# Substitutions in a nanobody modelled against a DUF1643 domain-containing protein

The target was a DUF1643 domain-containing protein, possibly represented here by a single domain. Its site comprised an exposed loop, part of a helix and a neighbouring, largely hydrophobic patch. The binder was a 117-residue nanobody (VHH), numbered sequentially rather than by an antibody scheme.

Target sequence: MSAVLSECGLYRYRLERSVNLGRPFEPRSVAFIGVNPSTADAVSDDPTIRKMVGFARQWGYSRILVGNLFAYRAADVRELRRVYLDPFGAGTLFETESVYLLDILQEAELLVPCWGDRKKLPRVLRERVIDVLSMLRQQLKPVCHLGLTAGGDPKHPLYLPYSTELQLWE

Starting nanobody: QVQLVESGGGLVQAGDSLRLSCAASGRTSSLTVMGWFRQAPGKERERVASIVLVIDLTDYADSVKGRFTISRDNAKRTLYLQMNTLKPEDTAVYYCAADDYYDNTYWGQGTQVTVSS

A model of the two together, with the target as the first chain:
């Protein structure tokens, strides 16, 4: 397991997992972009990460890279409001998080946003979805999803069966 | 188990085109990545082209980009390599290869491609 955390441990900017060896074909990475990291998984993969590994194995990818709309580790996305709307520090958080996210998007060969319905986010934070979509479009590489919510957002993988079809996002 | 059988090799002149086929049989539903490799005399086997089957995502070695095209026909369970503007440097035995969901790798027997000046 490999992860990049802030010094205080409250933010996770990047997580990596090996899936297979990738031989004799060159190693291939797929990036998943979720909403924010869980606080419950300090030592092992949580159910979401295990699901992502399972999908990537089915697709023939050797490694996953995991990024998020928000790097702050919280079980409840409603807590993000206090962190990202604090008038004394919020601007530099997105700047730092976007640097790490861009590195992930540039490194992976396939991009799979999966942050779920943006309506679960506080309304004022939903603009981050637009910013990340712009970042994805700038990469000039395949962007796929495991289905779209009624609102047009890429579904979260946790409760999807492995039979779920990977689709190009037009 | 999966079996891969290449065909379509032969002797051609520089500038010609050639299409290789790889017929796949057996438990092919578990395949994830397929591709073409080649080995010239005295050289190590090198990747020519690959395709990630879930979304038909292709990749090519720099030496063949723009000249070679990998494709497949799911109904026929066949992988193709269209080789245009062939050069003497493309002379090699060409191998079809595939990986499956269980990390097994399968190889064909190879087909000779010879490009004369």
């Amino acid at each position: 397991m490999s992860a990049v955390l802030s010094e205080c441990g409250l933010y996770r900017y990047r997580l990596e997992r090996s899936v297979n060896l990738g031989r004799p074909f060159e190693p291939r990475s797929v990036a998943f972009i979720g909403v924010n990291p869980s606080t419950a998984d300090a030592v092992s993969d949580d159910p979401t990460i295990r699901k992502m590994v399972g999908f990537a194995r089915q697709w023939g990818y050797s490694r996953i890279l995991v990024g998020n709309l928000f790097a702050y580790r919280a079980a409840d996305v409603r807590e993000l409001r206090r962190v990202y709307l604090d008038p004394f520090g919020a601007g530099t958080l997105f700047e730092t998080e976007s640097v790490y996210l861009l590195d992930i998007l540039q490194e992976a060969e396939l991009l799979v946003p999966c942050w779920g319905d943006r309506k679960k986010l506080p309304r004022v934070l939903r603009e981050r979805v637009i910013d990340v979509l712009s970042m994805l479009r700038q990469q000039l590489k395949p962007v796929c999803h495991l289905g779209l919510t009624a609102g047009g957002d890429p579904k979260h993988p946790l409760y999807l069966p492995y039979s779920t079809e990977l689709q190009l996002w037009e | 188990q999966v079996q891969l059988v290449e065909s379509g090799g032969g002797l051609v002149q520089a500038g010609d085109s050639l299409r290789l086929s790889c017929a796949a049989s057996g438990r092919t539903s578990s395949l994830t990545v397929m591709g073409w490799f080649r080995q010239a005399p005295g050289k190590e086997r090198e990747r020519v082209a690959s395709i990630v089957l879930v979304i038909d995502l292709t990749d090519y070695a720099d030496s063949v980009k723009g000249r070679f095209t990998i494709s497949r026909d799911n109904a026929k369970r066949t992988l193709y390599l269209q080789m245009n503007t062939l050069k003497p440097e493309d002379t090699a035995v060409y191998y079809c290869a595939a990986d499956d969901y269980y990390d097994n790798t399968y190889w064909g027997q190879g087909t000779q491609v010879t490009v004369s000046s």

In the starting model, the nanobody's framework and CDR residues surrounded target loop residues P24 and F25. CDR3 reached the target helix at R57 and Q58, while CDR2 covered target W59, Y61, L110, P142, C144 and L166.

All structures and effects came from computation, not from experimental measurement. Each step was built on and compared with the best design so far, termed the reference. Substitutions always refer to the nanobody.

## Step 1: S50P

S50 in CDR2 lay against target F25. The S50P variant's predicted engagement with the target remained about steady, and the reference was unchanged. Proline kept the F25 contact, suggesting that a hydroxyl was dispensable here. Elsewhere, binder R47 met F25, while binder D103 lost a salt bridge to target R57 and binder D59 moved away from the like-charged target E26.

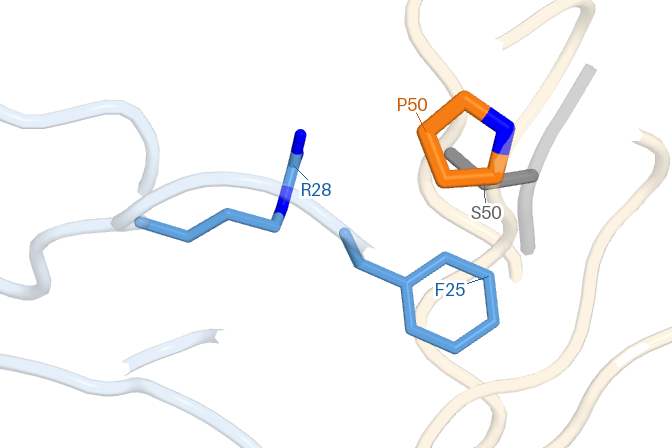
S50P near target F25 and R28, with the old side chain in gray, the new one in orange and target residues in blue. Only one of the repeated predictions is pictured each time, with dashes for its possible hydrogen bonds; the description keeps to bonds found in a majority of the models.

## Step 2: Y101Q

Y101 in CDR3 rested on target R57 and Q58. Assessed against the target, Y101Q gave a gain in predicted affinity and became the reference. Glutamine kept both contacts, and binder T32 gained one with target W59, although the D103–R57 salt bridge was lost. A slimmer, flexible side chain may have suited this polar stretch of helix better than a ring.

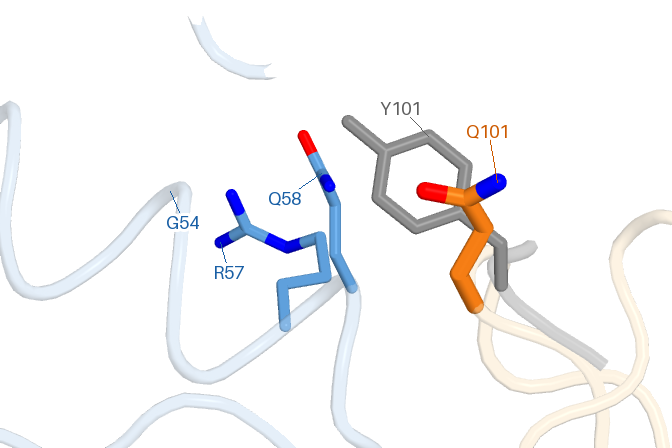
Y101Q with target G54, R57 and Q58.

## Step 3: G35N/D99N

G35 in CDR1 only grazed target F25, whereas D99 in CDR3 packed against it. Modelled together, G35N/D99N appeared to impair binding severely. No reliable complex emerged. Adding a side chain at position 35 may have caused crowding, but this step alone could not separate the two substitutions.

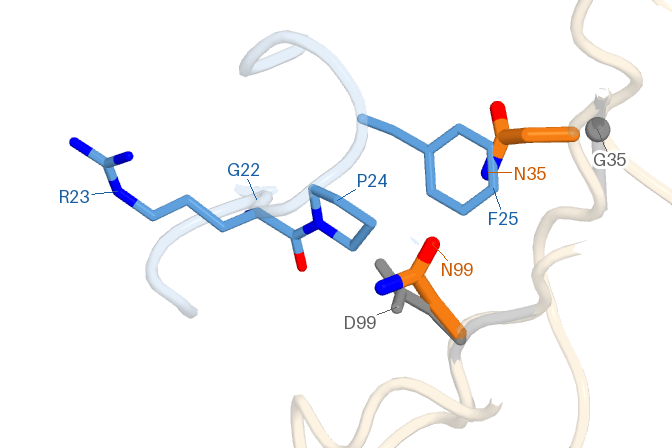
G35N/D99N laid onto the earlier design's pose, with target G22, R23, P24 and F25.

## Step 4: A97L/D103E

In CDR3, A97 touched target F25 and D103 touched target N20. A97L/D103E left the nanobody a much weaker predicted binder. L97 reached both P24 and F25, E103 stayed on N20, and binder Q101 lost target R57. The longer side chains may have displaced CDR3, although neither was tested alone.

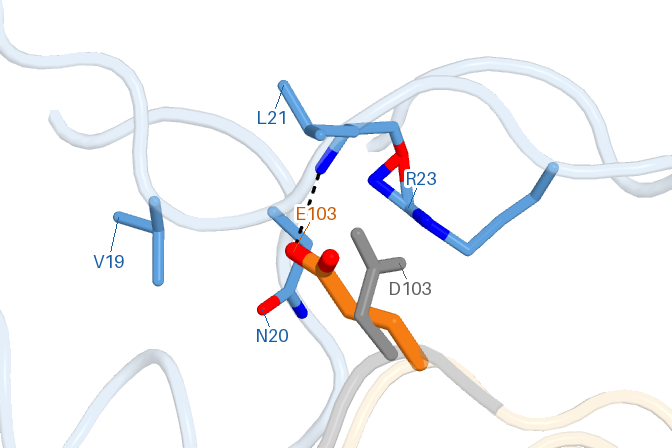
D103E with target V19, N20, L21 and R23.

## Step 5: G35F/L57V

G35 sat at the edge of target F25, and L57 in CDR2 lay on target P142. The computed effect of G35F/L57V was a large impairment. The binder could not be placed with confidence. Phenylalanine may have overfilled the space beside F25, or valine may have been too short to reach P142.

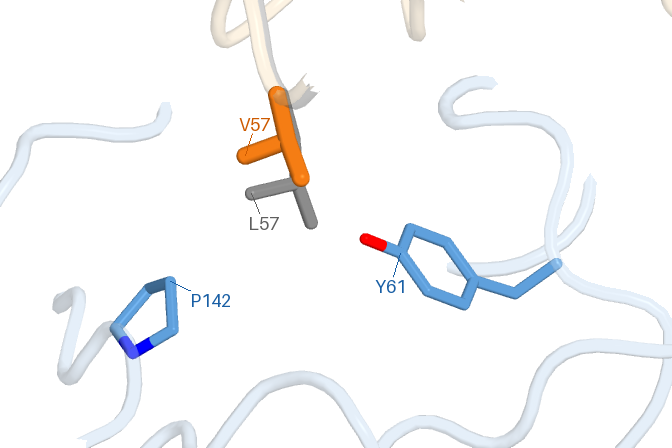
L57V laid onto the earlier design's pose, with target Y61 and P142.

## Step 6: T32Y/L57Y

T32 in CDR1 contacted target W59 and G60, and L57 contacted target P142. With T32Y/L57Y, predicted engagement faded sharply. The model gave no dependable binding arrangement. Either aromatic ring could have been too bulky for its position.

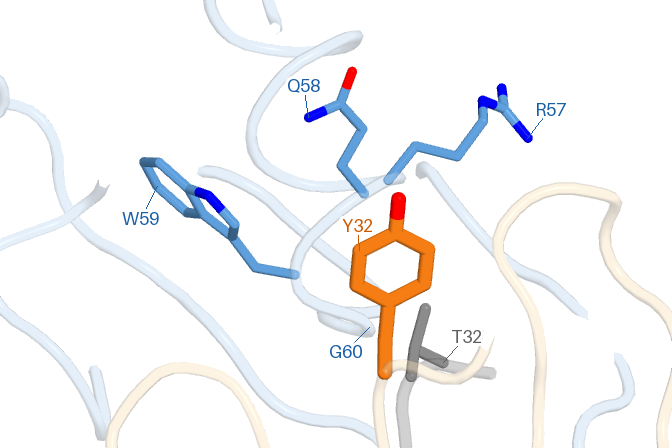
T32Y with target R57, Q58, W59 and G60.

## Step 7: D99P

D99 lay against F25 of the target loop. Variant D99P showed a large loss in predicted affinity. Its position on the target was uncertain. Proline restricts the backbone and has no polar side-chain group, so it may have distorted CDR3 where it met the loop.

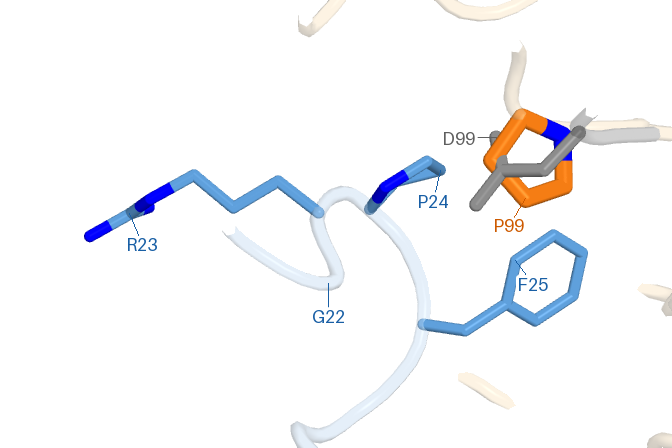
D99P laid onto the earlier design's pose, with target G22, R23, P24 and F25.

## Step 8: V54F/L57F

In CDR2, V54 packed against target W59 and L166, and L57 against P142. In the model, V54F/L57F appeared to impair binding greatly. No credible pose was found. Both substitutions preserved hydrophobicity, which pointed to size or shape as the problem at one or both positions.

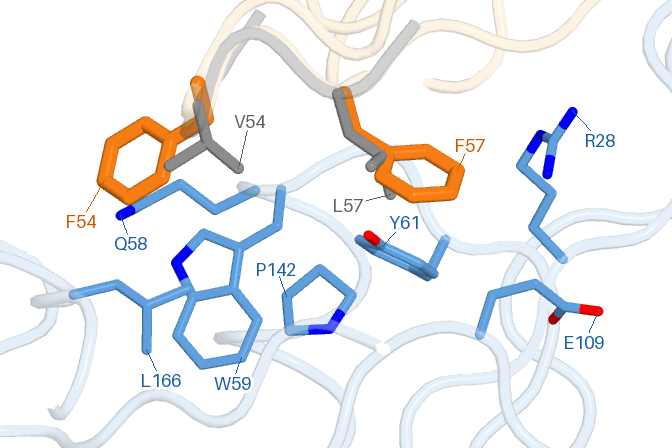
V54F/L57F with target R28, Q58, W59, Y61, E109, P142 and L166.

## Step 9: V33R

V33 in CDR1 touched target F25 and R28. V33R made the nanobody a weaker predicted binder. Arginine contacted F25 and G60 and hydrogen-bonded to the backbone of target E26. That bond possibly failed to repay the cost of confining a long, charged side chain near target R28.

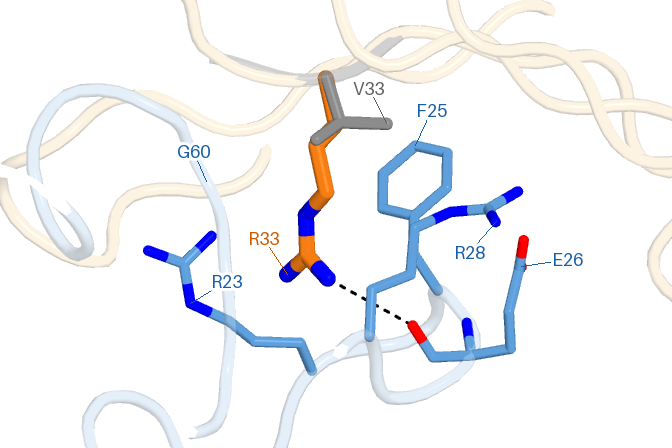
V33R with target R23, F25, E26, R28 and G60.

## Step 10: T32K

T32 nestled against target W59 and G60 at the end of the helix. For binding, T32K was a probable and large impairment. Lysine lost both contacts and lay on target Q58, which binder Q101 no longer reached. A long, positively charged side chain seemed unable to reproduce threonine's compact fit.

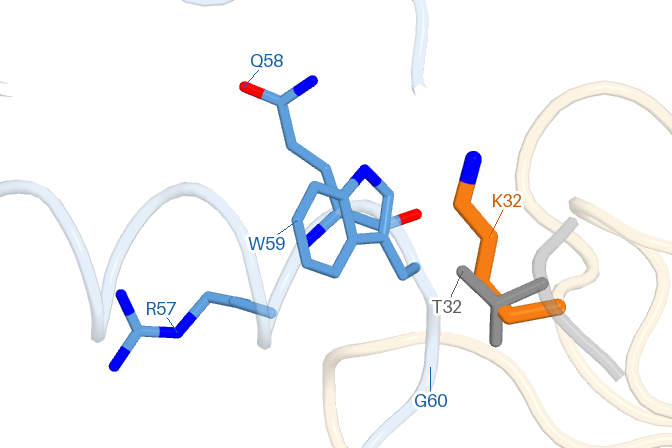
T32K with target R57, Q58, W59 and G60.

## Step 11: V52Q

V52 in CDR2 rested on target R28 and Y61. The V52Q variant's predicted engagement faded. Glutamine kept Y61 and hydrogen-bonded to the backbone of target W59, but the R28 contact was lost, as was that of binder Q101 with target Q58. Valine's nonpolar packing was probably worth more than the new bond.

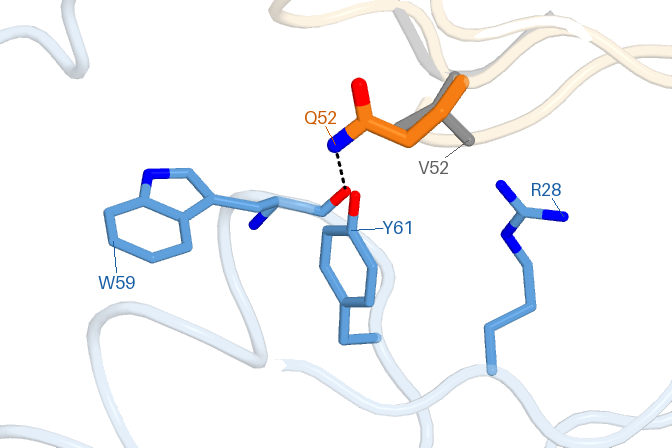
V52Q with target R28, W59 and Y61.

## Step 12: V54L

V54 sat against target W59 and L166. Variant V54L suffered a large loss in predicted affinity. It yielded no trustworthy complex, despite adding only one carbon. The site apparently required valine's size or branching, so V54F alone could plausibly have accounted for step 8.

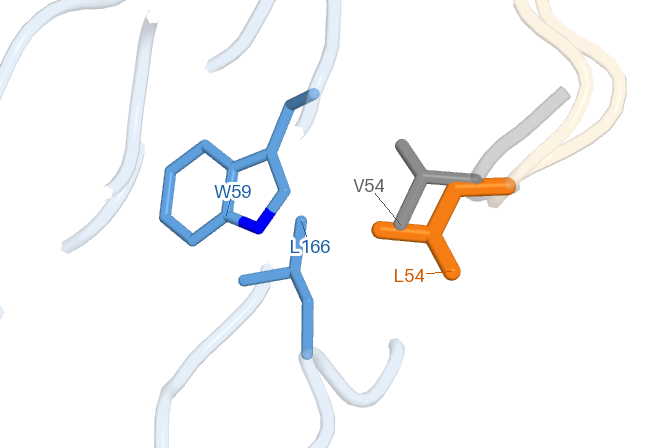
V54L with target W59 and L166.

## Step 13: D99N

D99 packed against target F25. Modelled on its own, D99N appeared to enhance binding and became the reference. Asparagine retained F25 and hydrogen-bonded to the backbone of target R23, while binder A97 drew back from F25. The amide is neutral and, unlike aspartate, can donate a hydrogen bond, which likely suited this loop. The result also implicated G35N in the loss at step 3.

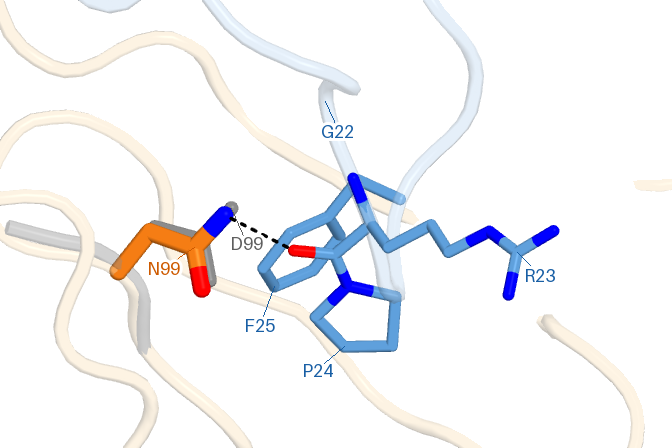
D99N with target G22, R23, P24 and F25.

## Step 14: V33R

In the reference carrying D99N, V33 contacted target F25 and G60. Here V33R left the nanobody an about equally good predicted binder and was not retained. Arginine kept both contacts and formed a backbone hydrogen bond and a salt bridge with target E26. It also approached the like-charged target R28, which lost its hydrogen bond with binder S50 and its contact with binder V52. These effects may have cancelled, with the salt bridge perhaps explaining the difference from step 9.

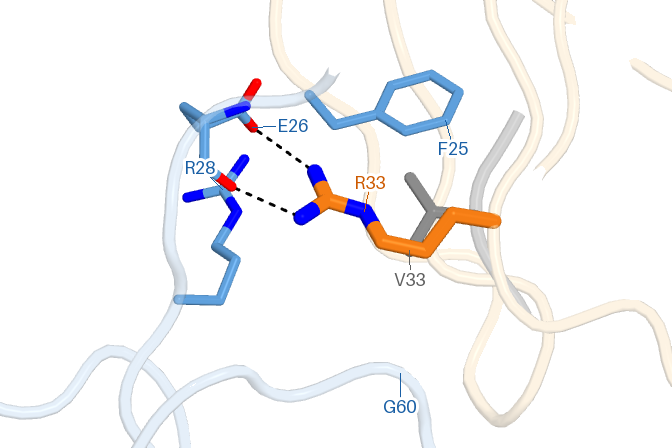
V33R with target F25, E26, R28 and G60.

## Step 15: T32Y/G35V

T32 lay on target W59 and G60, and G35 made marginal contact with F25. The predicted effect of T32Y/G35V was a severe impairment. No well-defined pose remained. Both positions had featured in earlier losses, consistent with limited room, but their contributions here were unresolved.

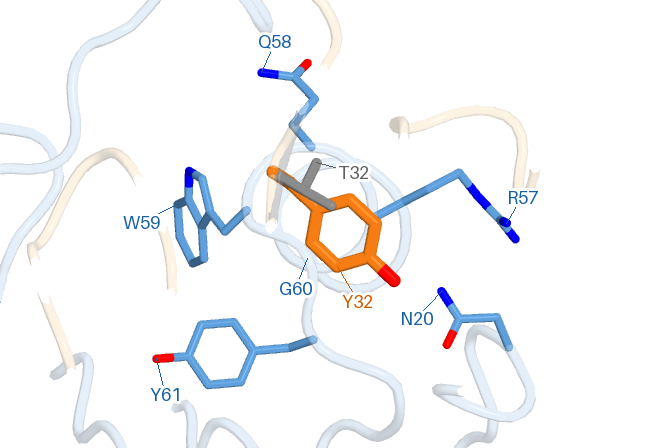
T32Y laid onto the earlier design's pose, with target N20, R57, Q58, W59, G60 and Y61.

## Step 16: V33L

V33 touched target F25 and G60. The V33L variant's engagement likely remained steady, and the reference was kept. Leucine held F25 and exchanged G60 for R28, while binder L57 gained a contact with target E109. Position 33 seemed to accommodate extra bulk without benefiting from it.

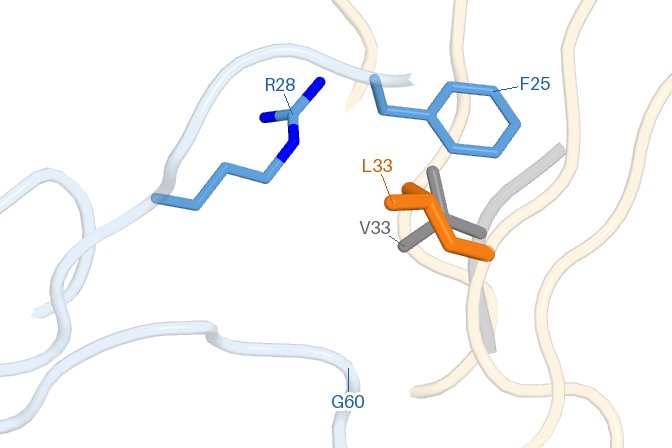
V33L with target F25, R28 and G60.

## Step 17: S50D/T105Y

S50 contacted target F25 and hydrogen-bonded to R28, while T105 in CDR3 lay on target P24. Variant S50D/T105Y gave a gain in predicted affinity and became the reference. D50 kept F25 and formed a salt bridge with R28, and Y105 covered both R23 and P24. Binder D103 settled against target N20 and L21, hydrogen-bonding to the L21 backbone, although binder Q101 lost target Q58. Charge pairing and broader coverage of the loop could each have helped, but neither substitution was isolated.

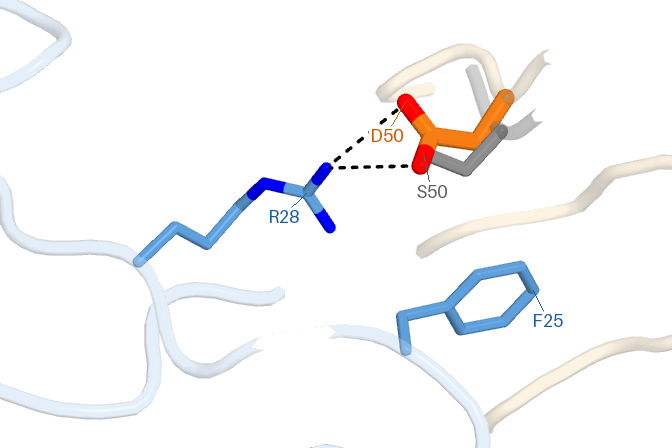
S50D with target F25 and R28.

## Step 18: G35F/A97M

G35 lay just within reach of target F25, and A97 brushed P24 and F25. When modelled, G35F/A97M appeared to impair binding severely. No convincing complex formed. The two small residues probably left space that the target loop needed.

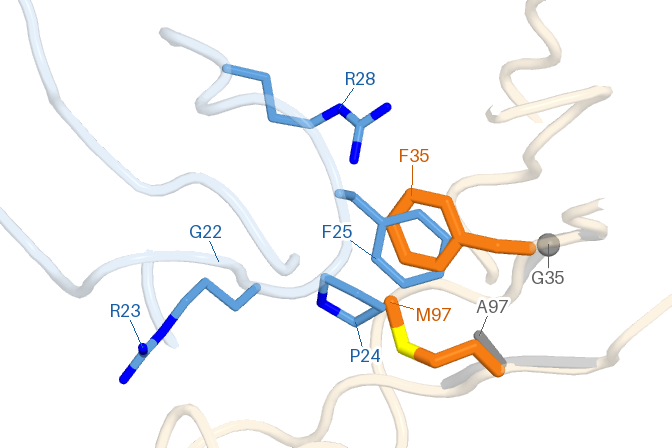
G35F/A97M laid onto the earlier design's pose, with target G22, R23, P24, F25 and R28.

## Final design

The best design, from step 17, carried S50D/D99N/Y101Q/T105Y. It was predicted to bind far better than the starting nanobody, with a confidently modelled interface.

Final nanobody: QVQLVESGGGLVQAGDSLRLSCAASGRTSSLTVMGWFRQAPGKERERVADIVLVIDLTDYADSVKGRFTISRDNAKRTLYLQMNTLKPEDTAVYYCAANDQYDNYYWGQGTQVTVSS

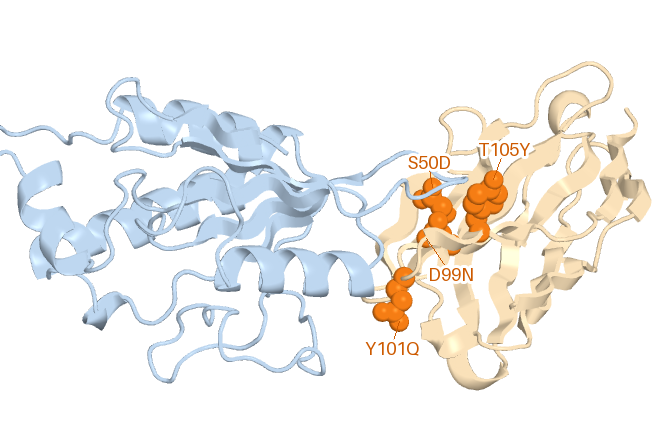
The final complex, with the target in pale blue, the binder in pale orange and side chains differing from the start as orange spheres.

## What the predictions favored

The interface centred on target P24 and F25, enclosed by binder V33, F37, D50, N99, Y105 and W107. The predictions favored a neutral amide at position 99, bonded to the target backbone, and glutamine over tyrosine at 101, beside target R57. Aspartate at 50, facing target R28, and tyrosine at 105, over R23 and P24, were favored as a pair. Binder D103 added hydrogen bonds to the backbone of target L21 and G22.

Around the helix end and hydrophobic patch, the models favored a compact threonine at 32 and valines at 52 and 54. Binder I55, never varied, covered target L110, C144 and L166, and L57 covered P142.

The substitutions to avoid were proline at 99 and longer side chains at 32, 52 and 54. Every variant that replaced G35, A97 or L57 also fared much worse, although each carried a second substitution. Position 33 was more tolerant but offered no predicted gain. Overall, the models favored keeping the closely packed positions at their original size while refining contacts along the target loop and helix.